Engineer: The target is an S-protein homolog from Linum tenue, possibly just one domain of it. The binder is a nanobody, numbered sequentially along its chain rather than by an antibody scheme.

Target: MGKQTTTTTTTIGSSPAAVEKVVEDGPPKPTRVTITNGLTSQLTVHCKSKDDDLGTKVLPNNASFSWHFTPSVFWNTLFFCSFDWEGNTGGLKRFDIYVEKRDLLRCLDCNWLINQSGPCLYNKEAKAYDKCYSFRS

Starting nanobody: QVQLQESGGGLVQAGGSLRLSCAASGSITSDYVLTWYRQAPGKQREWVATMQIGEPPTYASSVEGRFTLSRDNAKNTVYLQMNSLKPEDTAVYYCNLFQDFGRYWGQGTQVTVSS

Predicted complex (target, then binder):
């Protein structure tokens, strides 16, 4: 049984909730991204894309925020974030939390846990956050 | 670009009070997060308090009830009112501002609490 770190706070502005009205040839299905603070300290995070600025969030231990959007086949959707916390050394931490080329076919509900060493994506088959990455500085 | 300047530190007897200021200049957004940290010699930097616009301030348990954050919008200044000071509050206090993918630090102000 995978370990669930589940304090969920959903407070974000609109991405279009693309309800399906039948997706015939096409456009990608709606995507939800969730960021959960896996640190023992507060996590300050700011995420944005070309079109949306999600604002700065201060997340206590185990808290989360999430948003929805419909990926665009023409514009290669990208959301990027910066992160800071108590004890973070070596500068502000950055990560591209959603990259359409990387993520479109691997998650519609992309759940990230943020650790000191980097963000980890939830793997539904393993029931674990086992797809981990390094922050970029 | 943002610059931060702390002030208000000094020497005070236990039980006394000080008010620290963190004055911010430059392009300040409406969604910044300002945090006070402190560091005593030989110890790791320690979180003290955090202010985010639109949210209640938060405090470390060691200072809750004694320290209070407030803000003067006209001066772009955040204050840390420190009451009932103890010798263990002795440290260099730093303000930190996070906004728009930038992290900014002041140079710190010394607080010394003598018995």
């Amino acid at each position: 049984m995978g370990k669930q770190t589940t304090t969920t706070t959903t407070t974000i502005g609109s991405s279009p909730a693309a309800v399906e009205k039948v997706v015939e040839d096409g456009p990608p299905k709606p995507t939800r991204v969730t960021i959960t603070n896996g640190l023992t300290s507060q996590l300050t995070v700011h995420c944005k894309s070309k079109d949306d600025d999600l604002g700065t969030k201060v997340l206590p231990n185990n808290a989360s925020f999430s948003w929805h959007f419909t990926p665009s086949v023409f514009w290669n959707t990208l959301f990027f974030c910066s992160f800071d916390w108590e004890g973070n050394t070596g500068g502000l931490k950055r990560f591209d939390i959603y990259v359409e080329k990387r993520d479109l076919l691997r998650c519609l509900d992309c759940n990230w846990l943020i650790n000191q060493s980097g963000p980890c994506l939830y793997n539904k088959e393993a029931k674990a956050y086992d797809k981990c990455y390094s922050f970029r500085s | 670009q943002v610059q931060l300047q702390e002030s208000g530190g000094g020497l005070v007897q236990a039980g006394g009070s000080l008010r620290l200021s963190c004055a911010a200049s430059g392009s300040i957004t409406s969604d910044y997060v300002l945090t006070w940290y402190r560091q005593a010699p030989g110890k790791q930097r320690e979180w003290v308090a955090t202010m985010q616009i639109g949210e209640p301030p938060t405090y470390a348990s060691s200072v809750e009830g004694r320290f209070t954050l407030s803000r003067d919008n006209a001066k772009n200044t955040v204050y840390l009112q420190m009451n009932s000071l103890k010798p263990e509050d002795t440290a260099v206090y730093y303000c930190n501002l996070f906004q728009d993918f930038g992290r900014y630090w002041g140079q710190g102000t010394q607080v010394t609490v003598s018995s």

What is the site like?

Analyst: It spans strands and neighbouring loops. The target's strands present Thr44, His46, Lys48, Val58, Phe80, Ser82 and Asp84, and its loops add Gln42, Asp53, Thr56, Glu86 and Leu92. All structures here, and all calls on whether binding rises, falls or holds, are computed rather than measured.

Engineer: Each step makes one mutation in the parent sequence, the best design so far. In CDR2, the binder's Gln52 hydrogen-bonds to the backbone of target Thr56. Would Gln52→Glu be a predicted gain or loss for binding?

Analyst: A loss, with no reliable placement for the nanobody. Glutamate cannot donate a hydrogen bond as glutamine does, which may matter in this parent.

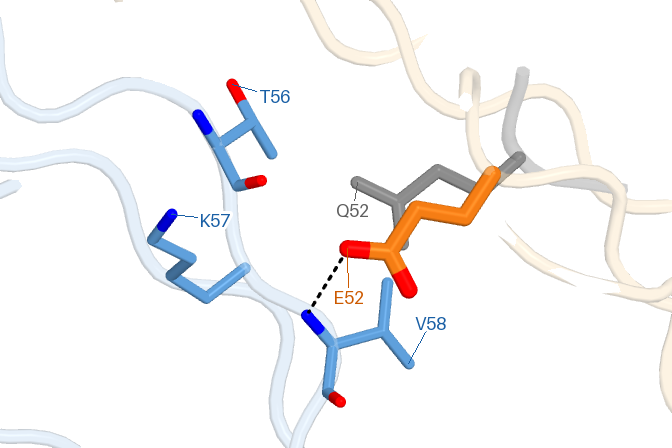
Gln52→Glu beside target Thr56, Lys57 and Val58, with the old side chain gray, the new one orange and target residues blue. These views use one predicted model apiece and draw its polar contacts as dashes; only those that persist from model to model count as bonds in the text.

Engineer: The binder's Thr35, in CDR1, has no steady contact with the target. What is your verdict on Thr35→Lys: help, hindrance or neither?

Analyst: A predicted help. Lys35 hydrogen-bonds to target Thr44, probably because its longer side chain spans a gap that threonine cannot. It joins the parent sequence.

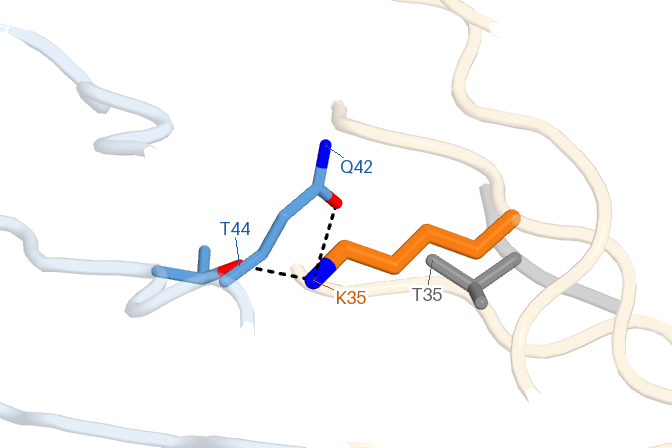
Thr35→Lys with target Gln42 and Thr44.

Engineer: Arg103, in the binder's CDR3, lies against target Asp84 and Leu92, forms a salt bridge with Asp84 and hydrogen-bonds to the Asn88 backbone. State whether Arg103→Gly is expected to be favourable or unfavourable.

Analyst: Strongly unfavourable, and the modelled complex becomes uncertain. Glycine offers neither reach nor charge, so this likely removes an anchor.

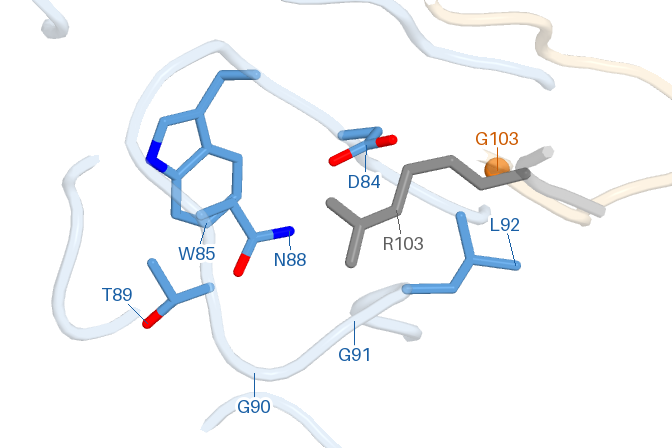
Arg103→Gly with target Asp84, Asn88 and Leu92.

Engineer: Phe101, also in CDR3, rests on target His46, Lys48, Phe80, Cys81 and Ser82. Would Phe101→Glu help or hurt the predicted interaction?

Analyst: Hurt, badly, leaving no dependable binding arrangement. Although target Lys48 is nearby, a carboxylate is presumably a poor substitute for a broad nonpolar ring covering these strands.

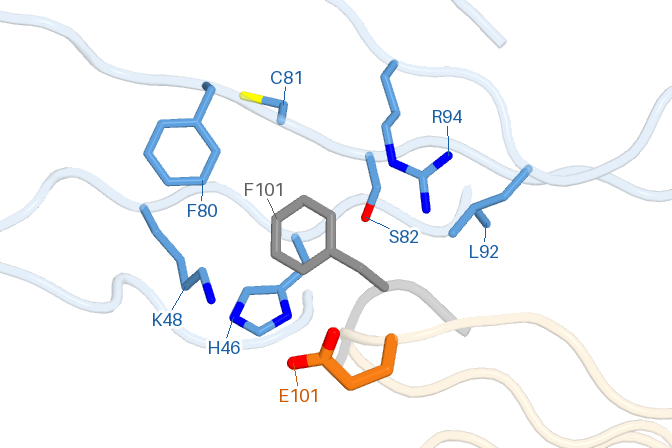
Phe101→Glu with target His46, Lys48, Phe80 and Ser82.

Engineer: The binder's Asp31, in CDR1, hydrogen-bonds to the target's Thr56 backbone but sits near the like charge of target Asp53. State how Asp31→Lys alters the modelled interaction.

Analyst: It is greatly diminished, and the nanobody's position is unresolved. Reversing the charge looks attractive, but lysine cannot accept a hydrogen bond, and that bond may count for more than the repulsion.

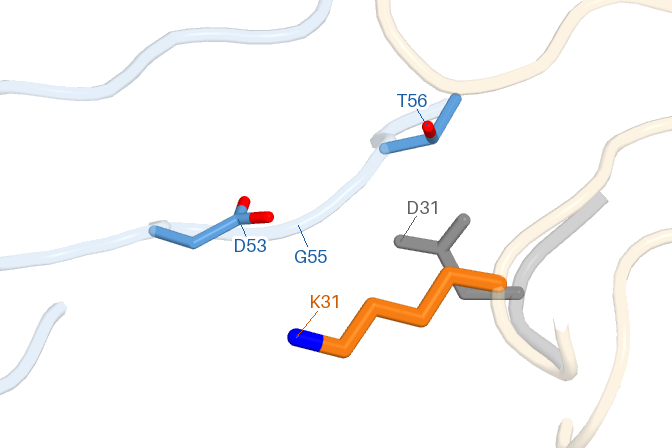
Asp31→Lys with target Asp53, Gly55 and Thr56.

Engineer: Gly102, in CDR3, only grazes target Leu92. Does Gly102→Asp make the nanobody bind better?

Analyst: No, it is predicted to bind worse. Asp102 just brushes target Leu92 and Arg94. Meanwhile, the binder's Asp31 loses its bond to the Thr56 backbone, and its Asp100 loses a salt bridge to target Lys48. Adding a side chain may shift the loop and the binder with it.

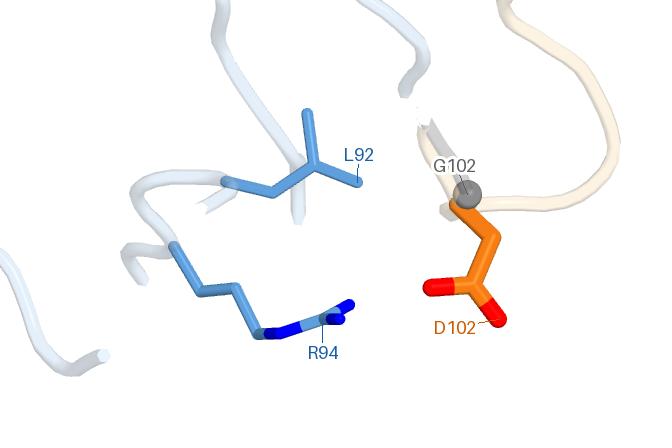
Gly102→Asp with target Leu92 and Arg94.

Engineer: Val33, in CDR1, nestles against target Thr56 and Val58. Is Val33→Gln a gain or a loss in the predictions?

Analyst: A large loss, without a trustworthy bound structure. The spot seems suited to a compact nonpolar group, and glutamine is both longer and polar.

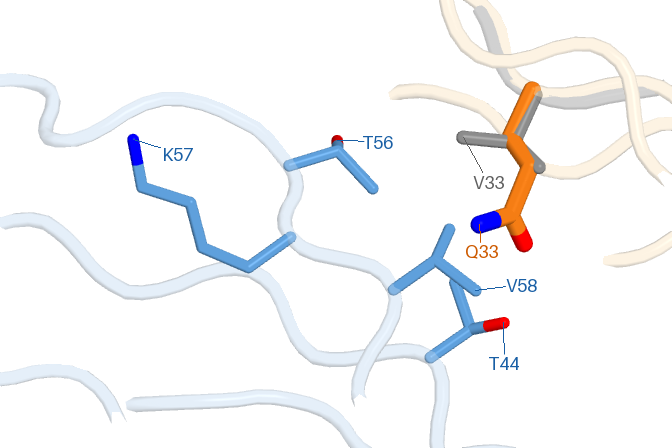
Val33→Gln, laid onto the earlier design's pose, with target Thr44, Thr56, Lys57 and Val58.

Engineer: Back to the binder's Arg103, which touches target Leu92, pairs with Asp84 and bonds to the Asn88 backbone. Your verdict on Arg103→Lys?

Analyst: A predicted help. Lys103 keeps those interactions, adds contact with target Gly91 and hydrogen-bonds to the Gly90 backbone. Its smaller charged tip may fit this loop more closely while still pairing with Asp84. The parent sequence now carries Lys35 and Lys103.

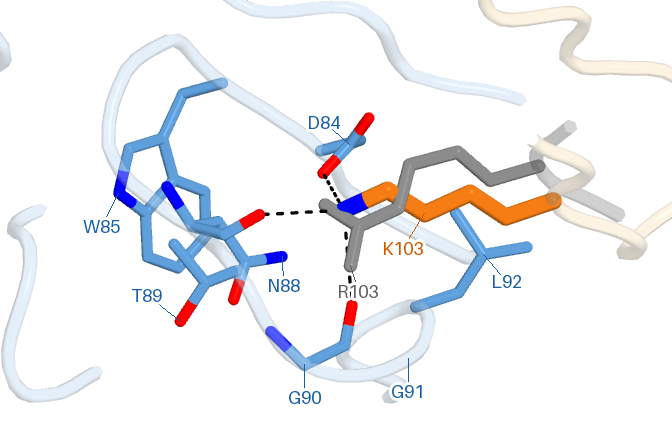
Arg103→Lys with target Asp84, Asn88, Gly90, Gly91 and Leu92.

Engineer: In this parent, Phe101 covers target His46, Cys47, Lys48 and Phe80 through Ser82, and its backbone bonds to target Arg94. Is Phe101→Tyr expected to be favourable or unfavourable?

Analyst: Very unfavourable. Tyr101 keeps the Arg94 bond and gains one to the Phe80 backbone, but loses contact with His46 and Cys47. Accommodating the hydroxyl may pull the ring out of place. Together with the glutamate result, this suggests that the patch prefers an entirely nonpolar side chain.

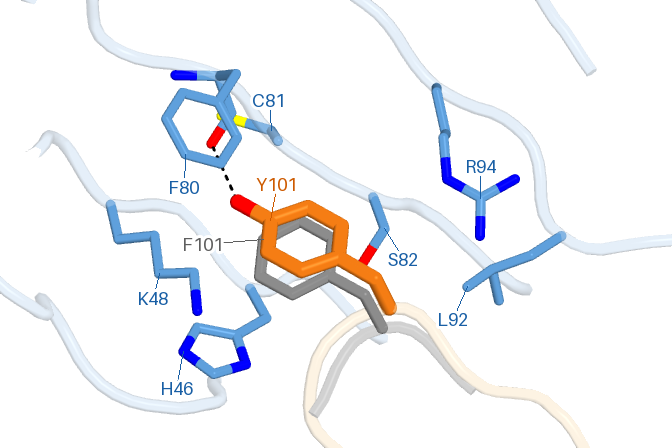
Phe101→Tyr with target His46, Lys48, Phe80, Ser82 and Arg94.

Engineer: The binder's Asp100, in CDR3, makes a salt bridge with target Lys48. Would Asp100→Pro help or hurt?

Analyst: Hurt severely, by prediction, and no convincing complex emerges. Proline removes the charge and also constrains the backbone, so either could be responsible.

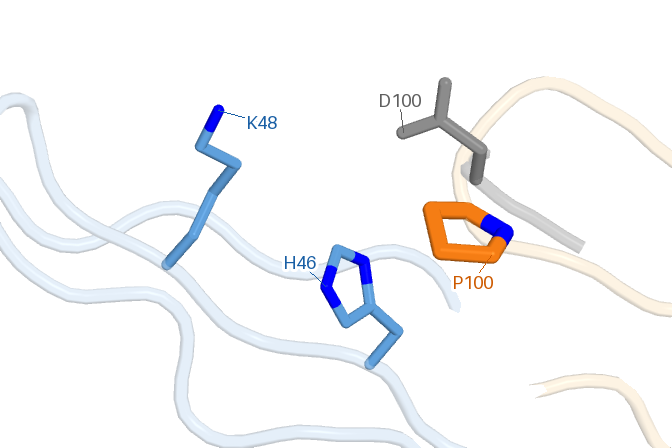
Asp100→Pro with target His46 and Lys48.

Engineer: Phe98, in CDR3, contacts target Thr44, His46, Thr56, Asp84 and Leu92. How does Phe98→Ile alter the modelled interaction?

Analyst: It is greatly enhanced. Ile98 gives up His46 and Thr56 but stays against Thr44, Asp84 and Leu92. The binder's Val33 now reaches Thr44, and its Lys35 gains a salt bridge to Asp84. A smaller hydrophobic side chain plausibly lets its neighbours settle closer to the target. Ile98 is carried forward.

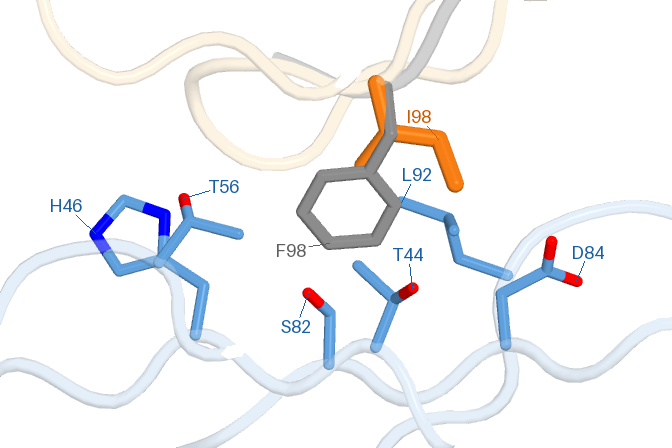
Phe98→Ile with target Thr44, His46, Thr56, Asp84 and Leu92.

Engineer: With Ile98 sitting against target Thr44, Asp84 and Leu92, does Ile98→Arg improve binding?

Analyst: No, predicted binding is much worse. Arg98 keeps Thr44 and Leu92 and hydrogen-bonds to target Ser82, but forms no salt bridge with Asp84. The binder's Thr50 and Gln52 pick up target Val58, and its Asp100 backbone bonds to target His46. However, Asp31 loses a bond to Thr56, Val33 leaves Thr44, and Lys35 loses its salt bridge. The long, charged side chain seems to push CDR1 out of position.

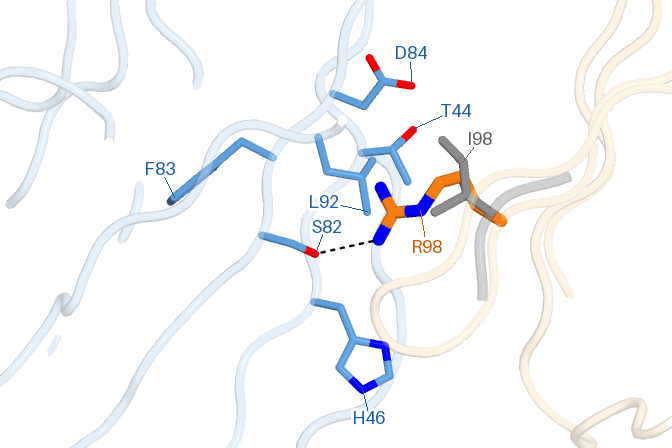
Ile98→Arg with target Thr44, His46, Ser82, Asp84 and Leu92.

Engineer: The binder's Lys103 pairs with target Asp84, lies along Gly91 and Leu92, and bonds to the Asn88 and Gly90 backbones. Would Lys103→Asp be a gain or a loss?

Analyst: A large predicted loss, with the binding mode left in doubt. Aspartate would face a like charge and could not donate those hydrogen bonds. The variants here all point to a need for a long, positive side chain.

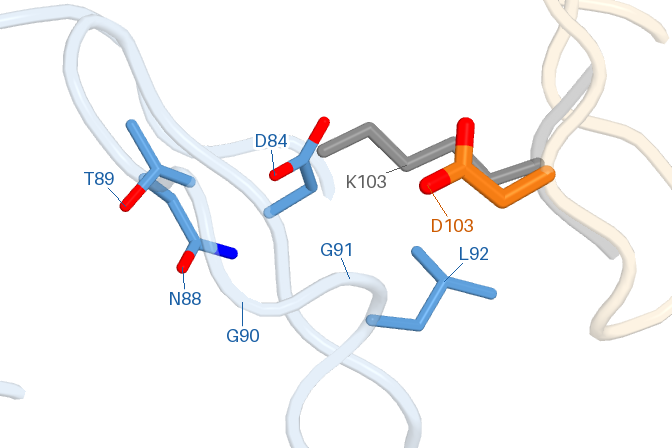
Lys103→Asp with target Asp84, Asn88, Gly90, Gly91 and Leu92.

Engineer: Asn96, in CDR3, makes only slight contact with target Asp84. Is Asn96→Arg a help, a hindrance or neither?

Analyst: A major hindrance in the predictions. Arg96 does form a salt bridge with Asp84, but the binder's Lys35 switches from Asp84 to target Glu86. Its Tyr37 also bonds to Glu86, and Thr50 meets target Val58, while Val33 leaves Thr44 and Gln52 loses the Thr56 backbone. Arginine probably competes for an acid that already has partners, rearranging the interface.

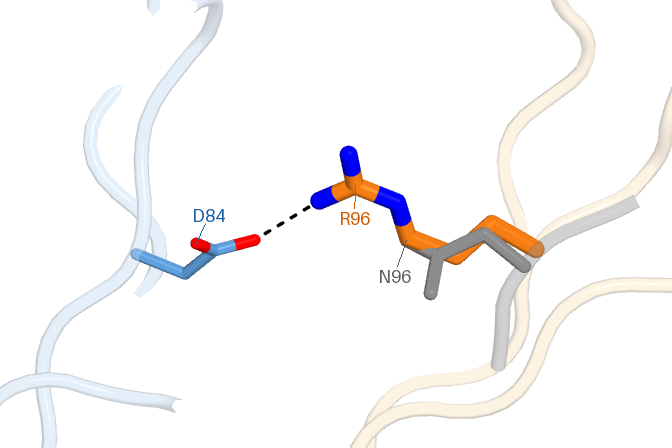
Asn96→Arg with target Asp84.

Engineer: The binder's Gln52 still bonds to the target's Thr56 backbone. In the current parent, is Gln52→Glu favourable or unfavourable?

Analyst: Neither; predicted binding looks about the same, and the parent keeps glutamine. Glu52 lies against target Lys57 and Val58 and bonds to the Val58 backbone instead, while the binder's Asp31 loses a bond to Thr56. The earlier loss therefore depends on context. Perhaps the intervening mutations hold the binder well enough for glutamate to find another partner.

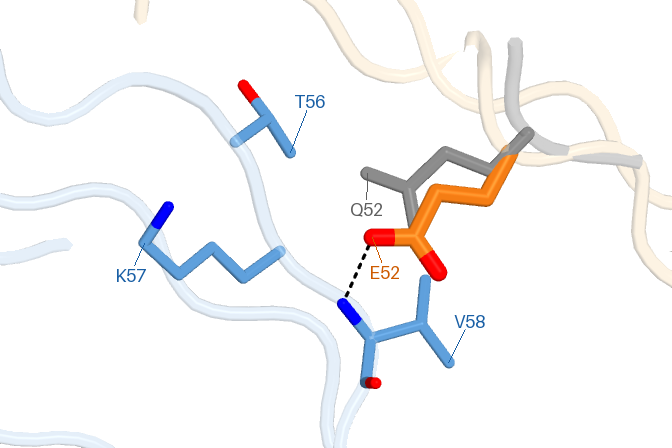
Gln52→Glu with target Thr56, Lys57 and Val58.

Engineer: Gly102 remains in marginal contact with target Leu92. Would Gly102→Pro help or hurt?

Analyst: It is expected to hurt a great deal, and the nanobody has no well-defined placement. Contacts explain little here. Since aspartate also loses, the turn between the binder's Phe101 and Lys103 may need glycine's backbone freedom.

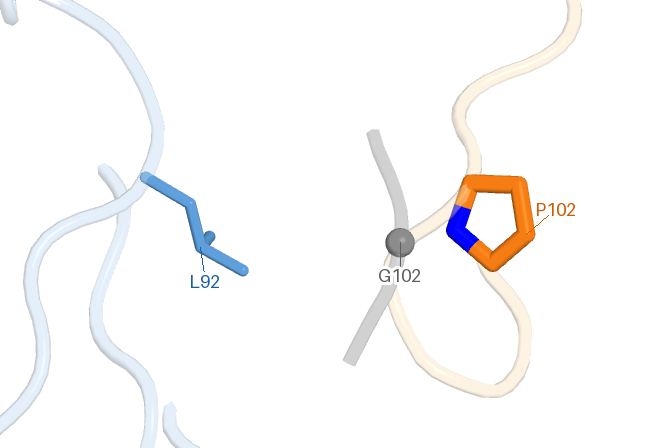
Gly102→Pro with target Leu92.

Engineer: Ile98 still touches target Thr44, Asp84 and Leu92. How does Ile98→Ser change the modelled interaction?

Analyst: It is sharply diminished. Ser98 merely skims Asp84. The binder's Asp31 loses a bond to Thr56, Val33 loses Thr44, Lys35 loses its salt bridge, and Asp100 ends up near the like charge of target Asp53. Shrinking the residue is evidently not enough. Phenylalanine seems too bulky, arginine too long and charged, and serine too small and polar.

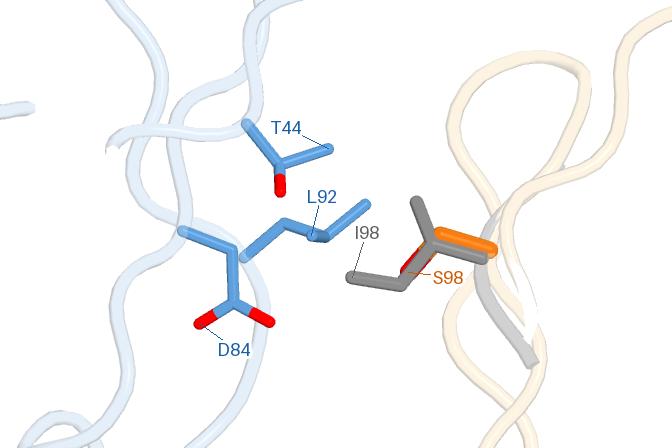
Ile98→Ser with target Thr44, Asp84 and Leu92.

Engineer: Which design comes out best overall?

Analyst: The one combining Thr35→Lys, Arg103→Lys and Phe98→Ile. It is predicted to bind far better than the starting nanobody, with a confidently modelled interface.

Final nanobody: QVQLQESGGGLVQAGGSLRLSCAASGSITSDYVLKWYRQAPGKQREWVATMQIGEPPTYASSVEGRFTLSRDNAKNTVYLQMNSLKPEDTAVYYCNLIQDFGKYWGQGTQVTVSS

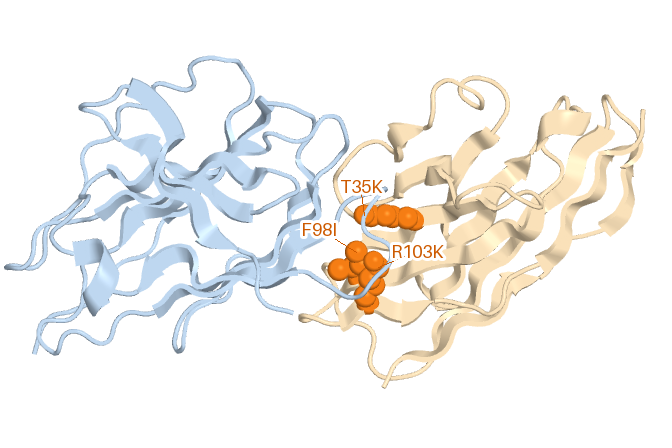
The whole final complex, with the target pale blue, the binder pale orange and the side chains that differ from the start as orange spheres.

Engineer: So what does this target want from a binder?

Analyst: The predictions favour lysines at binder positions 35 and 103, both pairing with target Asp84, with Lys35 also bonding to Thr44 and Lys103 to the Asn88 and Gly90 backbones. They favour closely fitted nonpolar side chains: Ile98 against target Thr44 and Leu92, Val33 against Thr44, Thr56 and Val58, and Phe101 across the strands bearing His46 and Phe80.

At the edge, they favour Asp31 bonding to target Thr56, while position 52 tolerates glutamate in the improved background. The binder's Tyr37, Trp47, Thr50 and Thr58 contact target Glu86 or Gln42, but their preferences are untested.

The predictions argue against polar replacements at binder positions 33, 98 and 101, lysine at 31, arginine at 96, proline at 100, replacing Gly102, and removing the positive charge at 103. A new hydrogen bond or salt bridge tends not to pay when it displaces the contacts around it.